# Design review: a nanobody against a bacterial RNA helicase

Target, a bacterial RNA helicase (possibly a single domain): MFFVQLNKWFHINCLSKIGGYMKILKLMLDFGEGPICTEYFDEEKGRLLTGIEKVDNDKELWDINETIQELFTSYYHFDYNDQACFFDEEQEKKDKYKMLALLEKLKKRLYEINDGSFEIDDKETERVKNL

Starting nanobody, numbered sequentially along its chain: QVQLVESGGGLVQTGDSLRLSCAASGRTSSIKTMGWFRQAPGKERELVAAIIDLGGITYYADFAKGRFTISRDNAKNMLYLRMSSLKPEDTAVYYCAAGPRSKFSDDLGKYVYWGQGTQVTVSS

Computed backbone of the complex, before any changes:
Amino acid sequence: MFFVQLNKWFHINCLSKIGGYMKILKLMLDFGEGPICTEYFDEEKGRLLTGIEKVDNDKELWDINETIQELFTSYYHFDYNDQACFFDEEQEKKDKYKMLALLEKLKKRLYEINDGSFEIDDKETERVKNL
Amino acid sequence: QVQLVESGGGLVQTGDSLRLSCAASGRTSSIKTMGWFRQAPGKERELVAAIIDLGGITYYADFAKGRFTISRDNAKNMLYLRMSSLKPEDTAVYYCAAGPRSKFSDDLGKYVYWGQGTQVTVSS
Repeated sequence: MFFVQLNKWFHINCLSKIGGYMKILKLMLDFGEGPICTEYFDEEKGRLLTGIEKVDNDKELWDINETIQELFTSYYHFDYNDQACFFDEEQEKKDKYKMLALLEKLKKRLYEINDGSFEIDDKETERVKNL
Repeated sequence: QVQLVESGGGLVQTGDSLRLSCAASGRTSSIKTMGWFRQAPGKERELVAAIIDLGGITYYADFAKGRFTISRDNAKNMLYLRMSSLKPEDTAVYYCAAGPRSKFSDDLGKYVYWGQGTQVTVSS
């Protein structure tokens, strides 16, 4: 049981891709990660970044990102005595429209700063709509 | 910049207990996960135990369960590993490591800061 939860946490599914003439900014949620997927650790800023300068340097964007990440992470509950973890699916369903509004706020800011240098690969909005 | 410094290693006998310490300094807010790794002669470095900032959740490798306890003192920026019922196969250099993601990983590349290691030798 605990091994299954640990395997879920060992695999990093949230990675942006940088390459060619068009960069792909992936939006995906996981425990303590996303929705903006990051690629590398920046020592000067002390945090994980995407490698897309306009994205990495926009404070409003990262404030929204943190809000979404904290909300999603709050759905995970741990029983430290048994080292068990479960995901509160009912709370996520109750928060459906709150999360959709936050994801839209994030994407609106992304569209405002995008000069055509990247595309958004949103893995979360359709999933949340179908909750 | 984060600096990690281990201490508390040494020579002990089978069955003894030992506490390792790791002092973290610098921009420690960039750290989301800390862990202990070990490397025995001729073997690959392996995860022993880890702890993440979110909820203080811990992970232990199978060989460590029931014998080792990882803990963190956030006020002092200290990471600890209490080892009990030590066996000769626990002989290794023990490394403190830190990473920027709130996830456990046995992949060394996921940890961006490392200490220099402290030797633990367990005699029969």

All structures and outcomes here reflect how a structure prediction model saw the interface, and none was measured in a lab.

## CDR2 and CDR3 around the target's aromatic residues

The first candidate carried G55→F and I57→E in CDR2. G55 had hydrogen-bonded through its backbone to target Y80, while I57 lay against target W9, F78 and Y80. Predicted binding was far weaker than for the starting template, and no reliable pose emerged. A charge among aromatic rings, or bulk in place of glycine, could have been responsible.

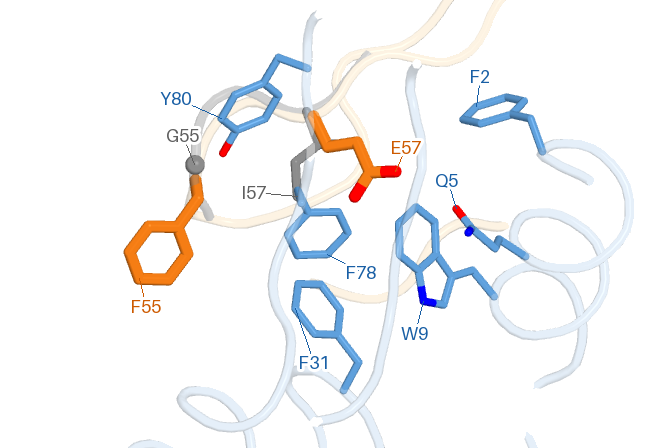
G55→F and I57→E drawn on the template's pose near target W9, F78 and Y80, with old side chains gray, new ones orange and target residues blue. Throughout, dashed lines are the polar contacts of just the one model drawn; the discussion ignores those that don't recur across predictions.

Next came L54→F in CDR2 and K103→Y in CDR3. L54 had touched target F31, and K103 had met target W9 and E33 while forming a salt bridge with D30. This candidate came out behind in the prediction and could not be placed with confidence. Tyrosine cannot supply that salt bridge, though either new ring might also have fitted poorly.

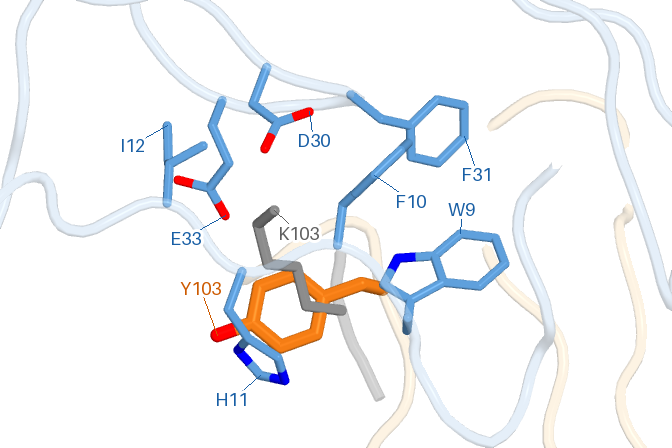
K103→Y near target W9, D30 and E33.

K103→T changed the same lysine, together with S105→D at a CDR3 serine that only grazed target F10. Computed binding went down. T103 merely brushed F10, D105 made little contact, and binder F104 lost target W9. Threonine's lack of reach and charge was a plausible cause, although the aspartate may have contributed.

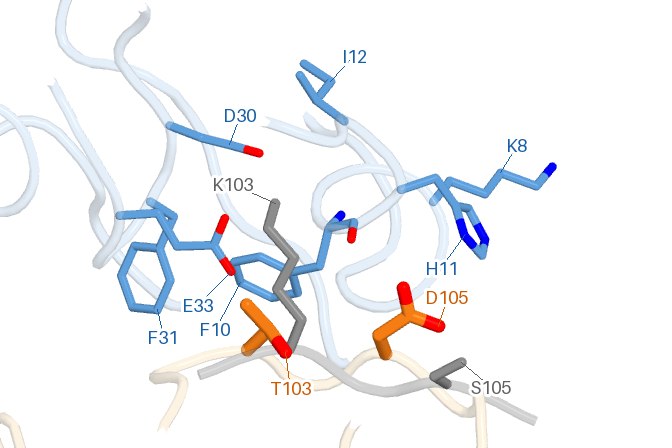
K103→T and S105→D beside target F10, H11 and D30.

Another CDR3 pair was S102→N and K110→E. S102 had made only glancing contact with target F31, G32 and E33, and K110 had rested on target I12. The modelled interaction got stronger, and both mutations entered the template. N102 packed against F31, hydrogen-bonded to the G32 backbone and used its own backbone to bond to E33, while E110 met target F10. The longer amide appeared to suit this loop, but the gain could not be assigned to either mutation.

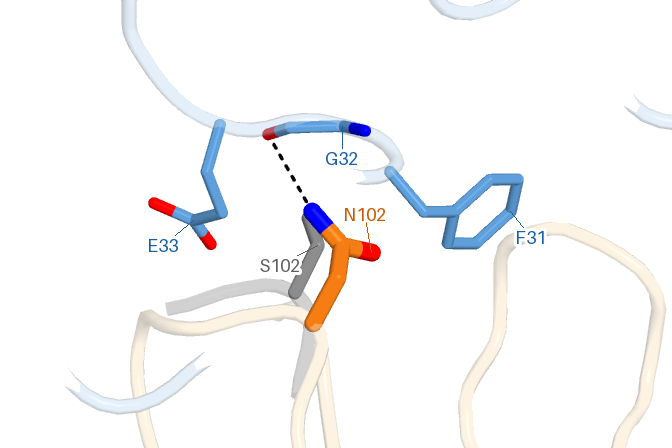
S102→N beside target F31, G32 and E33.

P100→V replaced a CDR3 proline that sat against target F41 and L48. This candidate was expected to be a stronger binder and became the template. Valine kept the same partners, while binder L47 gained contact with target F10, and binder Y59 with L6 and F10. Removing proline's backbone constraint may have let the nanobody settle differently, since the local contacts did not explain the gain.

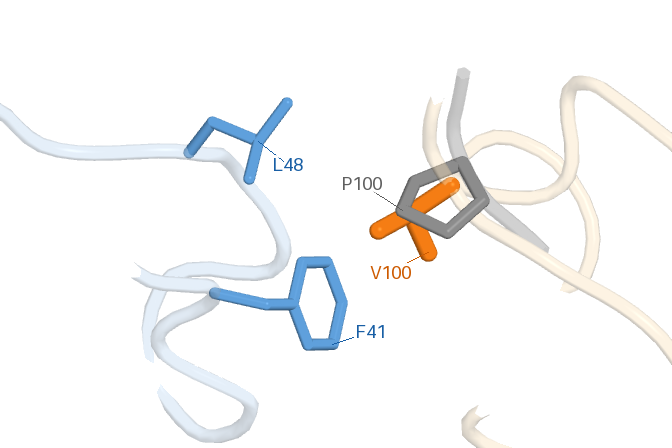
P100→V against target F41 and L48.

In CDR2, G56→S altered a glycine at the fringe of target Y80. Predicted binding was weaker. Serine engaged Y80 no better, and binder L47 and Y59 lost their hold on the target's L6 and F10 patch. The loop may have needed glycine's backbone freedom.

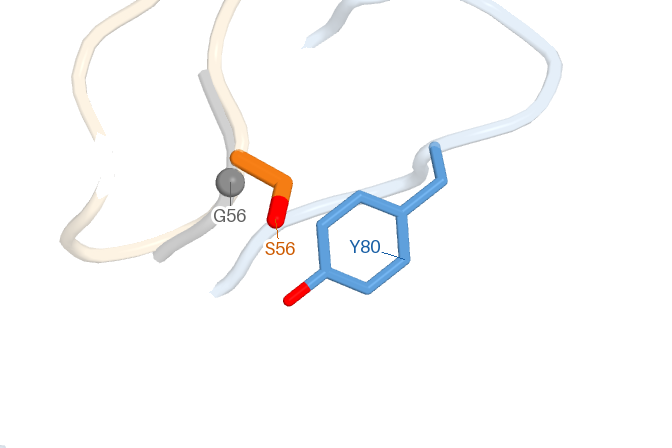
G56→S near target Y80.

## The target's E43–E44 loop and Y80

R27→Y in CDR1 was combined with Y113→R in CDR3. R27 had hydrogen-bonded to the backbone of target E44, and Y113 had both packed against and hydrogen-bonded to target E43. The candidate came out behind the template in the prediction. Y27 reached target F41 and R113 formed a salt bridge with E43, but the E44 bond disappeared, as did one between binder Q1 and E43. The new contacts apparently did not repay those losses.

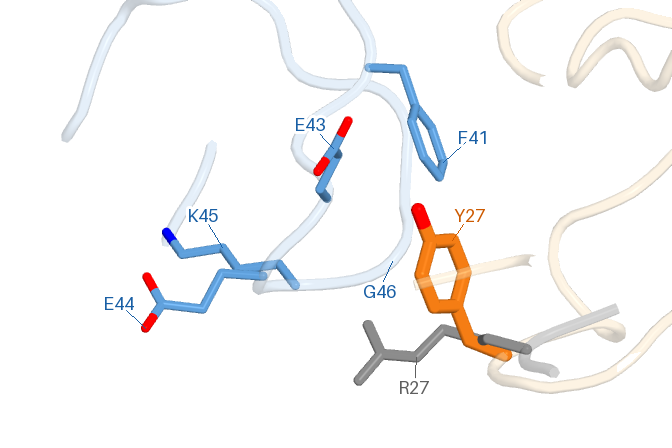
R27→Y near target F41 and the E43–G46 loop.

G55→V and Y113→K changed the glycine bonded to target Y80 and the tyrosine against target E43. Computed binding dropped. V55 kept the backbone bond and added packing with target F31 and F78, and K113 paired with E43. However, binder Q1, L47 and Y59 each lost contact elsewhere, suggesting that attractive local additions had disturbed the wider fit.

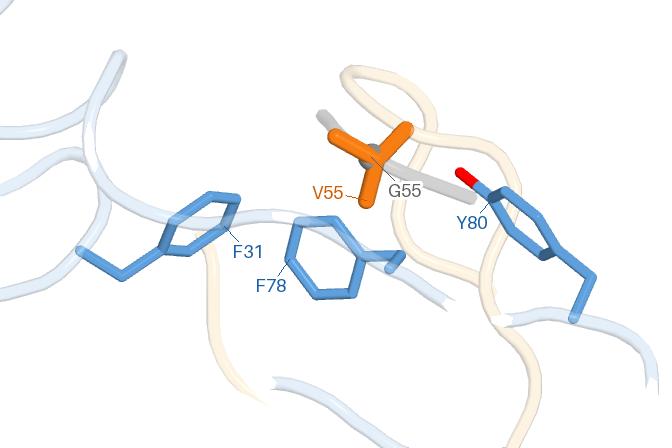
G55→V among target F31, F78 and Y80.

G55→D replaced the same Y80-bonded glycine, alongside E110→Q at a glutamate that now only skimmed target I12. This was expected to be a much weaker binder. The pose moved, D55 lost the Y80 bond, and binder N102 and K103 lost hydrogen bonds to target E33 and K8, respectively. Q110 stayed marginal. A carboxylate beside aromatic residues was a likely problem, though removing the charge at 110 may also have mattered.

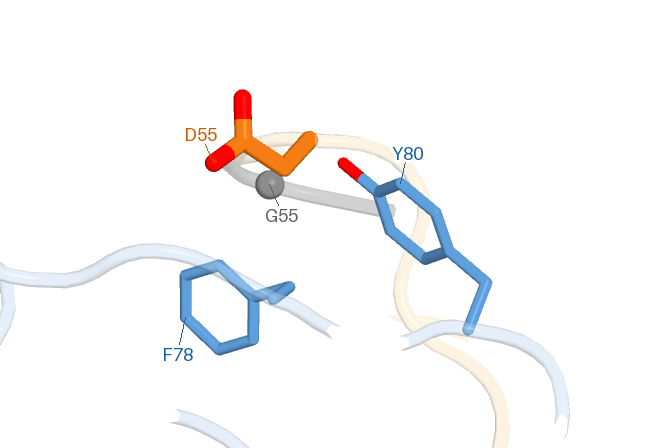
G55→D beside target F78 and Y80.

R27→G, on its own, removed the side chain that bonded to the backbone of target E44. The modelled interaction got weaker. Glycine made no lasting contact, and binder L47 lost target F10. Arginine's reach and hydrogen-bond donors seemed to help secure this acidic loop.

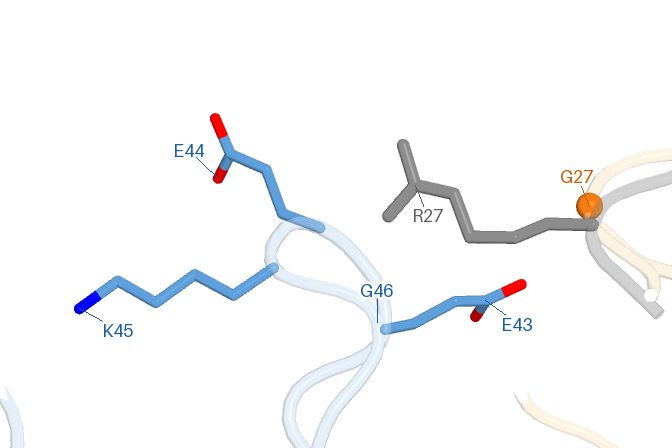
R27→G near target E43, E44, K45 and G46.

## CDR3 between the target's F10 and L48

V100→A and R101→K shortened neighboring CDR3 side chains. V100 had contacted target F41 and L48, while R101 lay along target I12 and L48 and hydrogen-bonded to T38. Computed binding fell sharply, leaving no dependable pose. Alanine offers less hydrophobic surface, and lysine keeps arginine's charge without its flat, hydrogen-bonding head. Either loss could have been decisive.

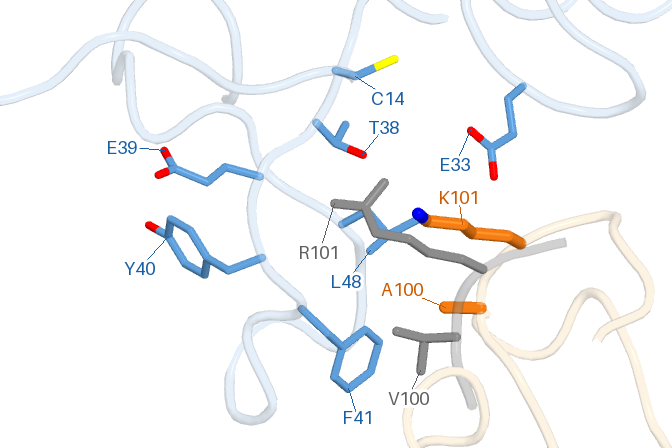
V100→A and R101→K near target T38, F41 and L48.

K103→T was then paired with E110→K. In this template K103 bonded to the backbones of target K8 and H11, packed against W9, H11 and I12, and formed the D30 salt bridge, despite lying near K8's positive charge. E110 just brushed target I12. Predicted binding was weaker. T103 kept only the H11 hydrogen bond, and K110 had no stable partner. The lost network offered an explanation, but the charge reversal could also have accounted for the decline.

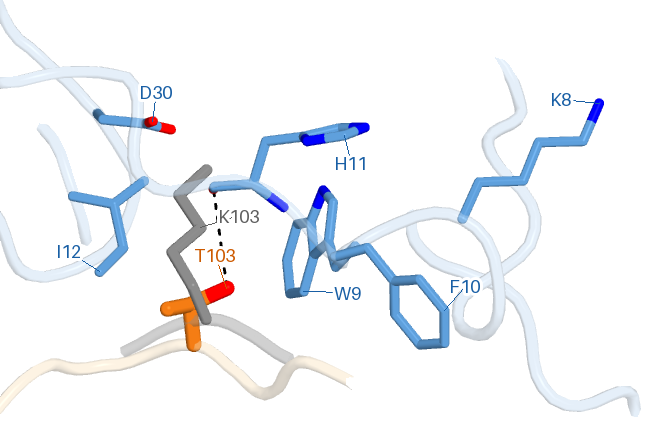
K103→T beside target K8–I12 and D30.

G55→Y and K103→D replaced the glycine at target Y80 and the lysine bridging to target D30. The candidate finished far behind in the prediction, with no trustworthy placement. Aspartate would be expected to repel D30, and tyrosine may have strained CDR2, but their effects could not be separated.

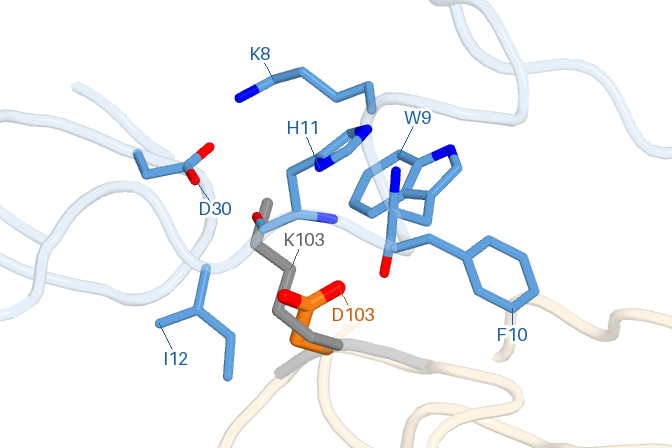
K103→D drawn on the template's pose near target K8, W9, H11 and D30.

D53→L in CDR2 and D106→F in CDR3 exchanged acidic residues for hydrophobic ones. D53 had no consistent target contact, and D106 only grazed target F10. Computed binding went up, and both mutations were carried forward. F106 packed against F10, whereas L53 stayed clear of the target. Binder L47 lost F10 and Y59 lost target L6. Aromatic packing was the most visible explanation, though L53 might have helped indirectly.

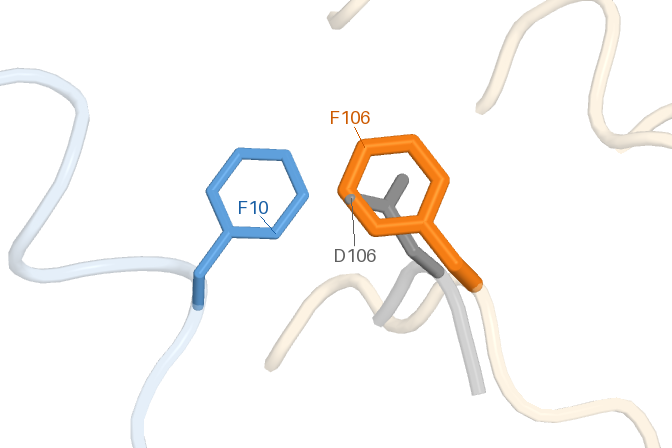
D106→F beside target F10.

E110→K was now tested alone, at the glutamate that lightly touched target I12. The result was expected to be a weaker binder. Lysine found no lasting partner. Binder R101 traded its bond to target C14 for interactions with E33 and the T38 backbone, K103 lost its bond to target K8, and Y59 lost target F10. Position 110 therefore seemed to act indirectly, perhaps through charge or loop shape.

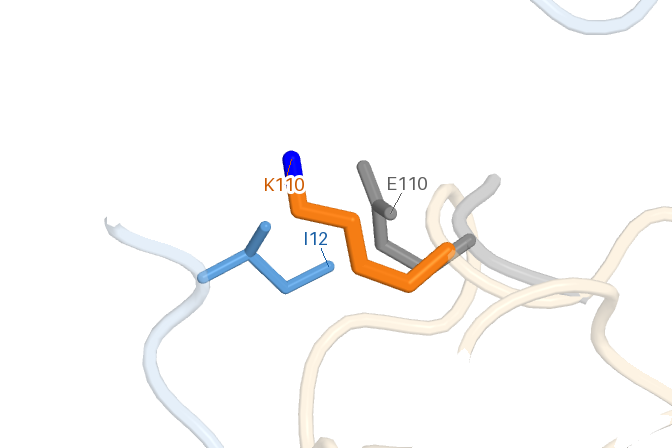
E110→K near target I12.

## The target's W9, F31 and F41 surfaces

I57→L changed the branching of a CDR2 side chain resting on target W9 and F78. Predicted binding was essentially unchanged, and the template kept isoleucine. Leucine contacted the same rings, suggesting that hydrophobic bulk mattered more here than exact shape.

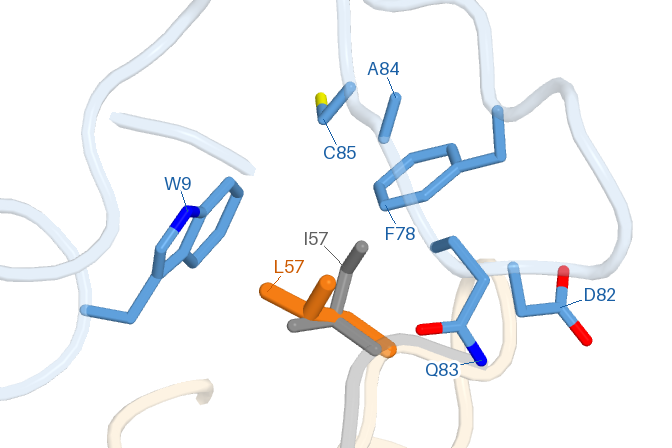
I57→L against target W9 and F78.

R101→I and N102→Y altered the middle of CDR3. R101 had packed against target I12 and L48 and bonded to T38 and the C14 backbone. N102 had touched target F31 and bonded to G32 and E33. The modelled interaction became much weaker, and the model found no convincing pose. Isoleucine cannot make arginine's side-chain hydrogen bonds, and tyrosine may have been too large for asparagine's site.

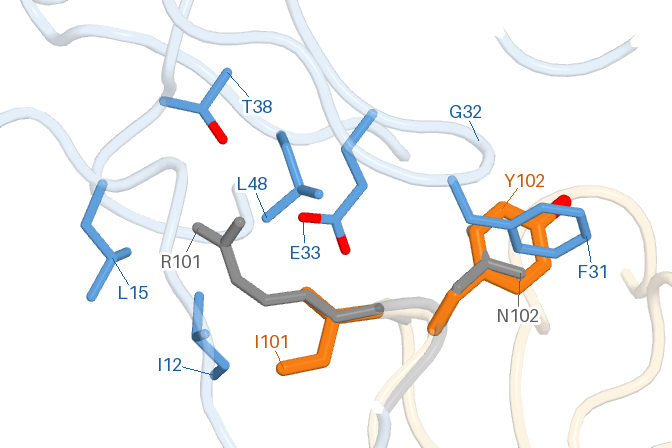
R101→I and N102→Y drawn on the template's pose near target I12, F31, G32, E33 and T38.

L53→F changed a CDR2 residue without a regular target partner, while V100→P restored proline at the site against target F41 and L48. Computed binding stayed about level, so neither was adopted. F53 remained out of contact, and P100 kept both partners. Binder R101 gained a salt bridge with target E33, and binder T58 lost a backbone bond to target Q83. Valine's earlier advantage may have depended on its surroundings, or F53 may have offset its removal.

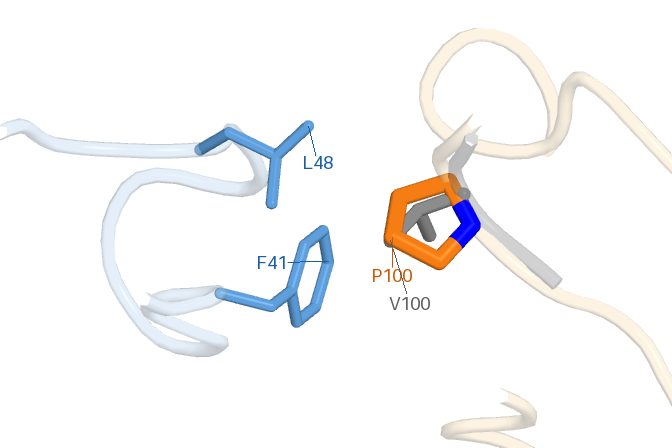
V100→P against target F41 and L48.

## The design and its interface

The best design carried D53→L, P100→V, S102→N, D106→F and K110→E. Its predicted binding was far stronger than the starting nanobody's, and its interface was modelled with confidence.

Final sequence: QVQLVESGGGLVQTGDSLRLSCAASGRTSSIKTMGWFRQAPGKERELVAAIILLGGITYYADFAKGRFTISRDNAKNMLYLRMSSLKPEDTAVYYCAAGVRNKFSFDLGEYVYWGQGTQVTVSS

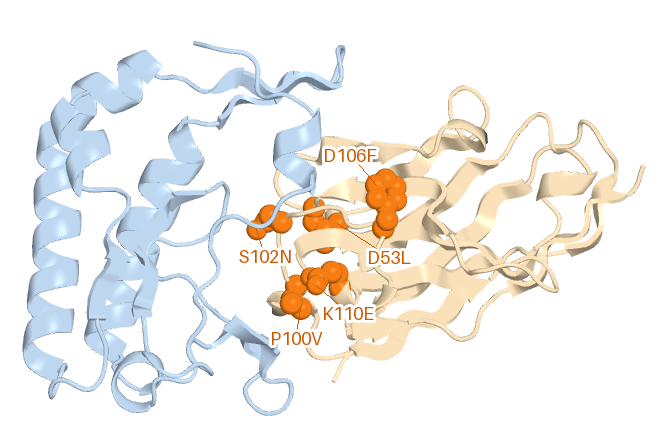
The final complex, with the target pale blue, the binder pale orange and side chains that differ from the start as orange spheres.

The predictions favored hydrophobic cover for the target's aromatic residues. Binder F104, F106 and Y59 met target F10, I52 and F104 met W9, and L54 met F31. Position 57 took isoleucine or leucine against W9 and F78. Position 100 suited valine, or proline in some settings, against target F41 and L48, with binder V112 and Y113 also covering F41.

They also favored polar side chains able to reach the target's backbone: R101 to C14 as well as T38, N102 to G32, and K103 to K8 and H11 while pairing with D30. The evidence for these came from paired mutations. Binder R27 and Y113 held the target's E43–E44 loop, and binder G56 and T58 bonded to target Q83.

Single mutations argued against glycine at binder position 27, serine at 56 and lysine at 110, where glutamate was preferred despite little direct contact. Every candidate that replaced G55, R101, K103 or Y113 came out behind in the prediction, though each carried a second mutation. On that evidence, the predictions favored keeping those residues and the CDR2 glycines, avoiding acidic side chains at 55, 57 and 103, and not counting on a new salt bridge to E43 to make up for a disturbed fit.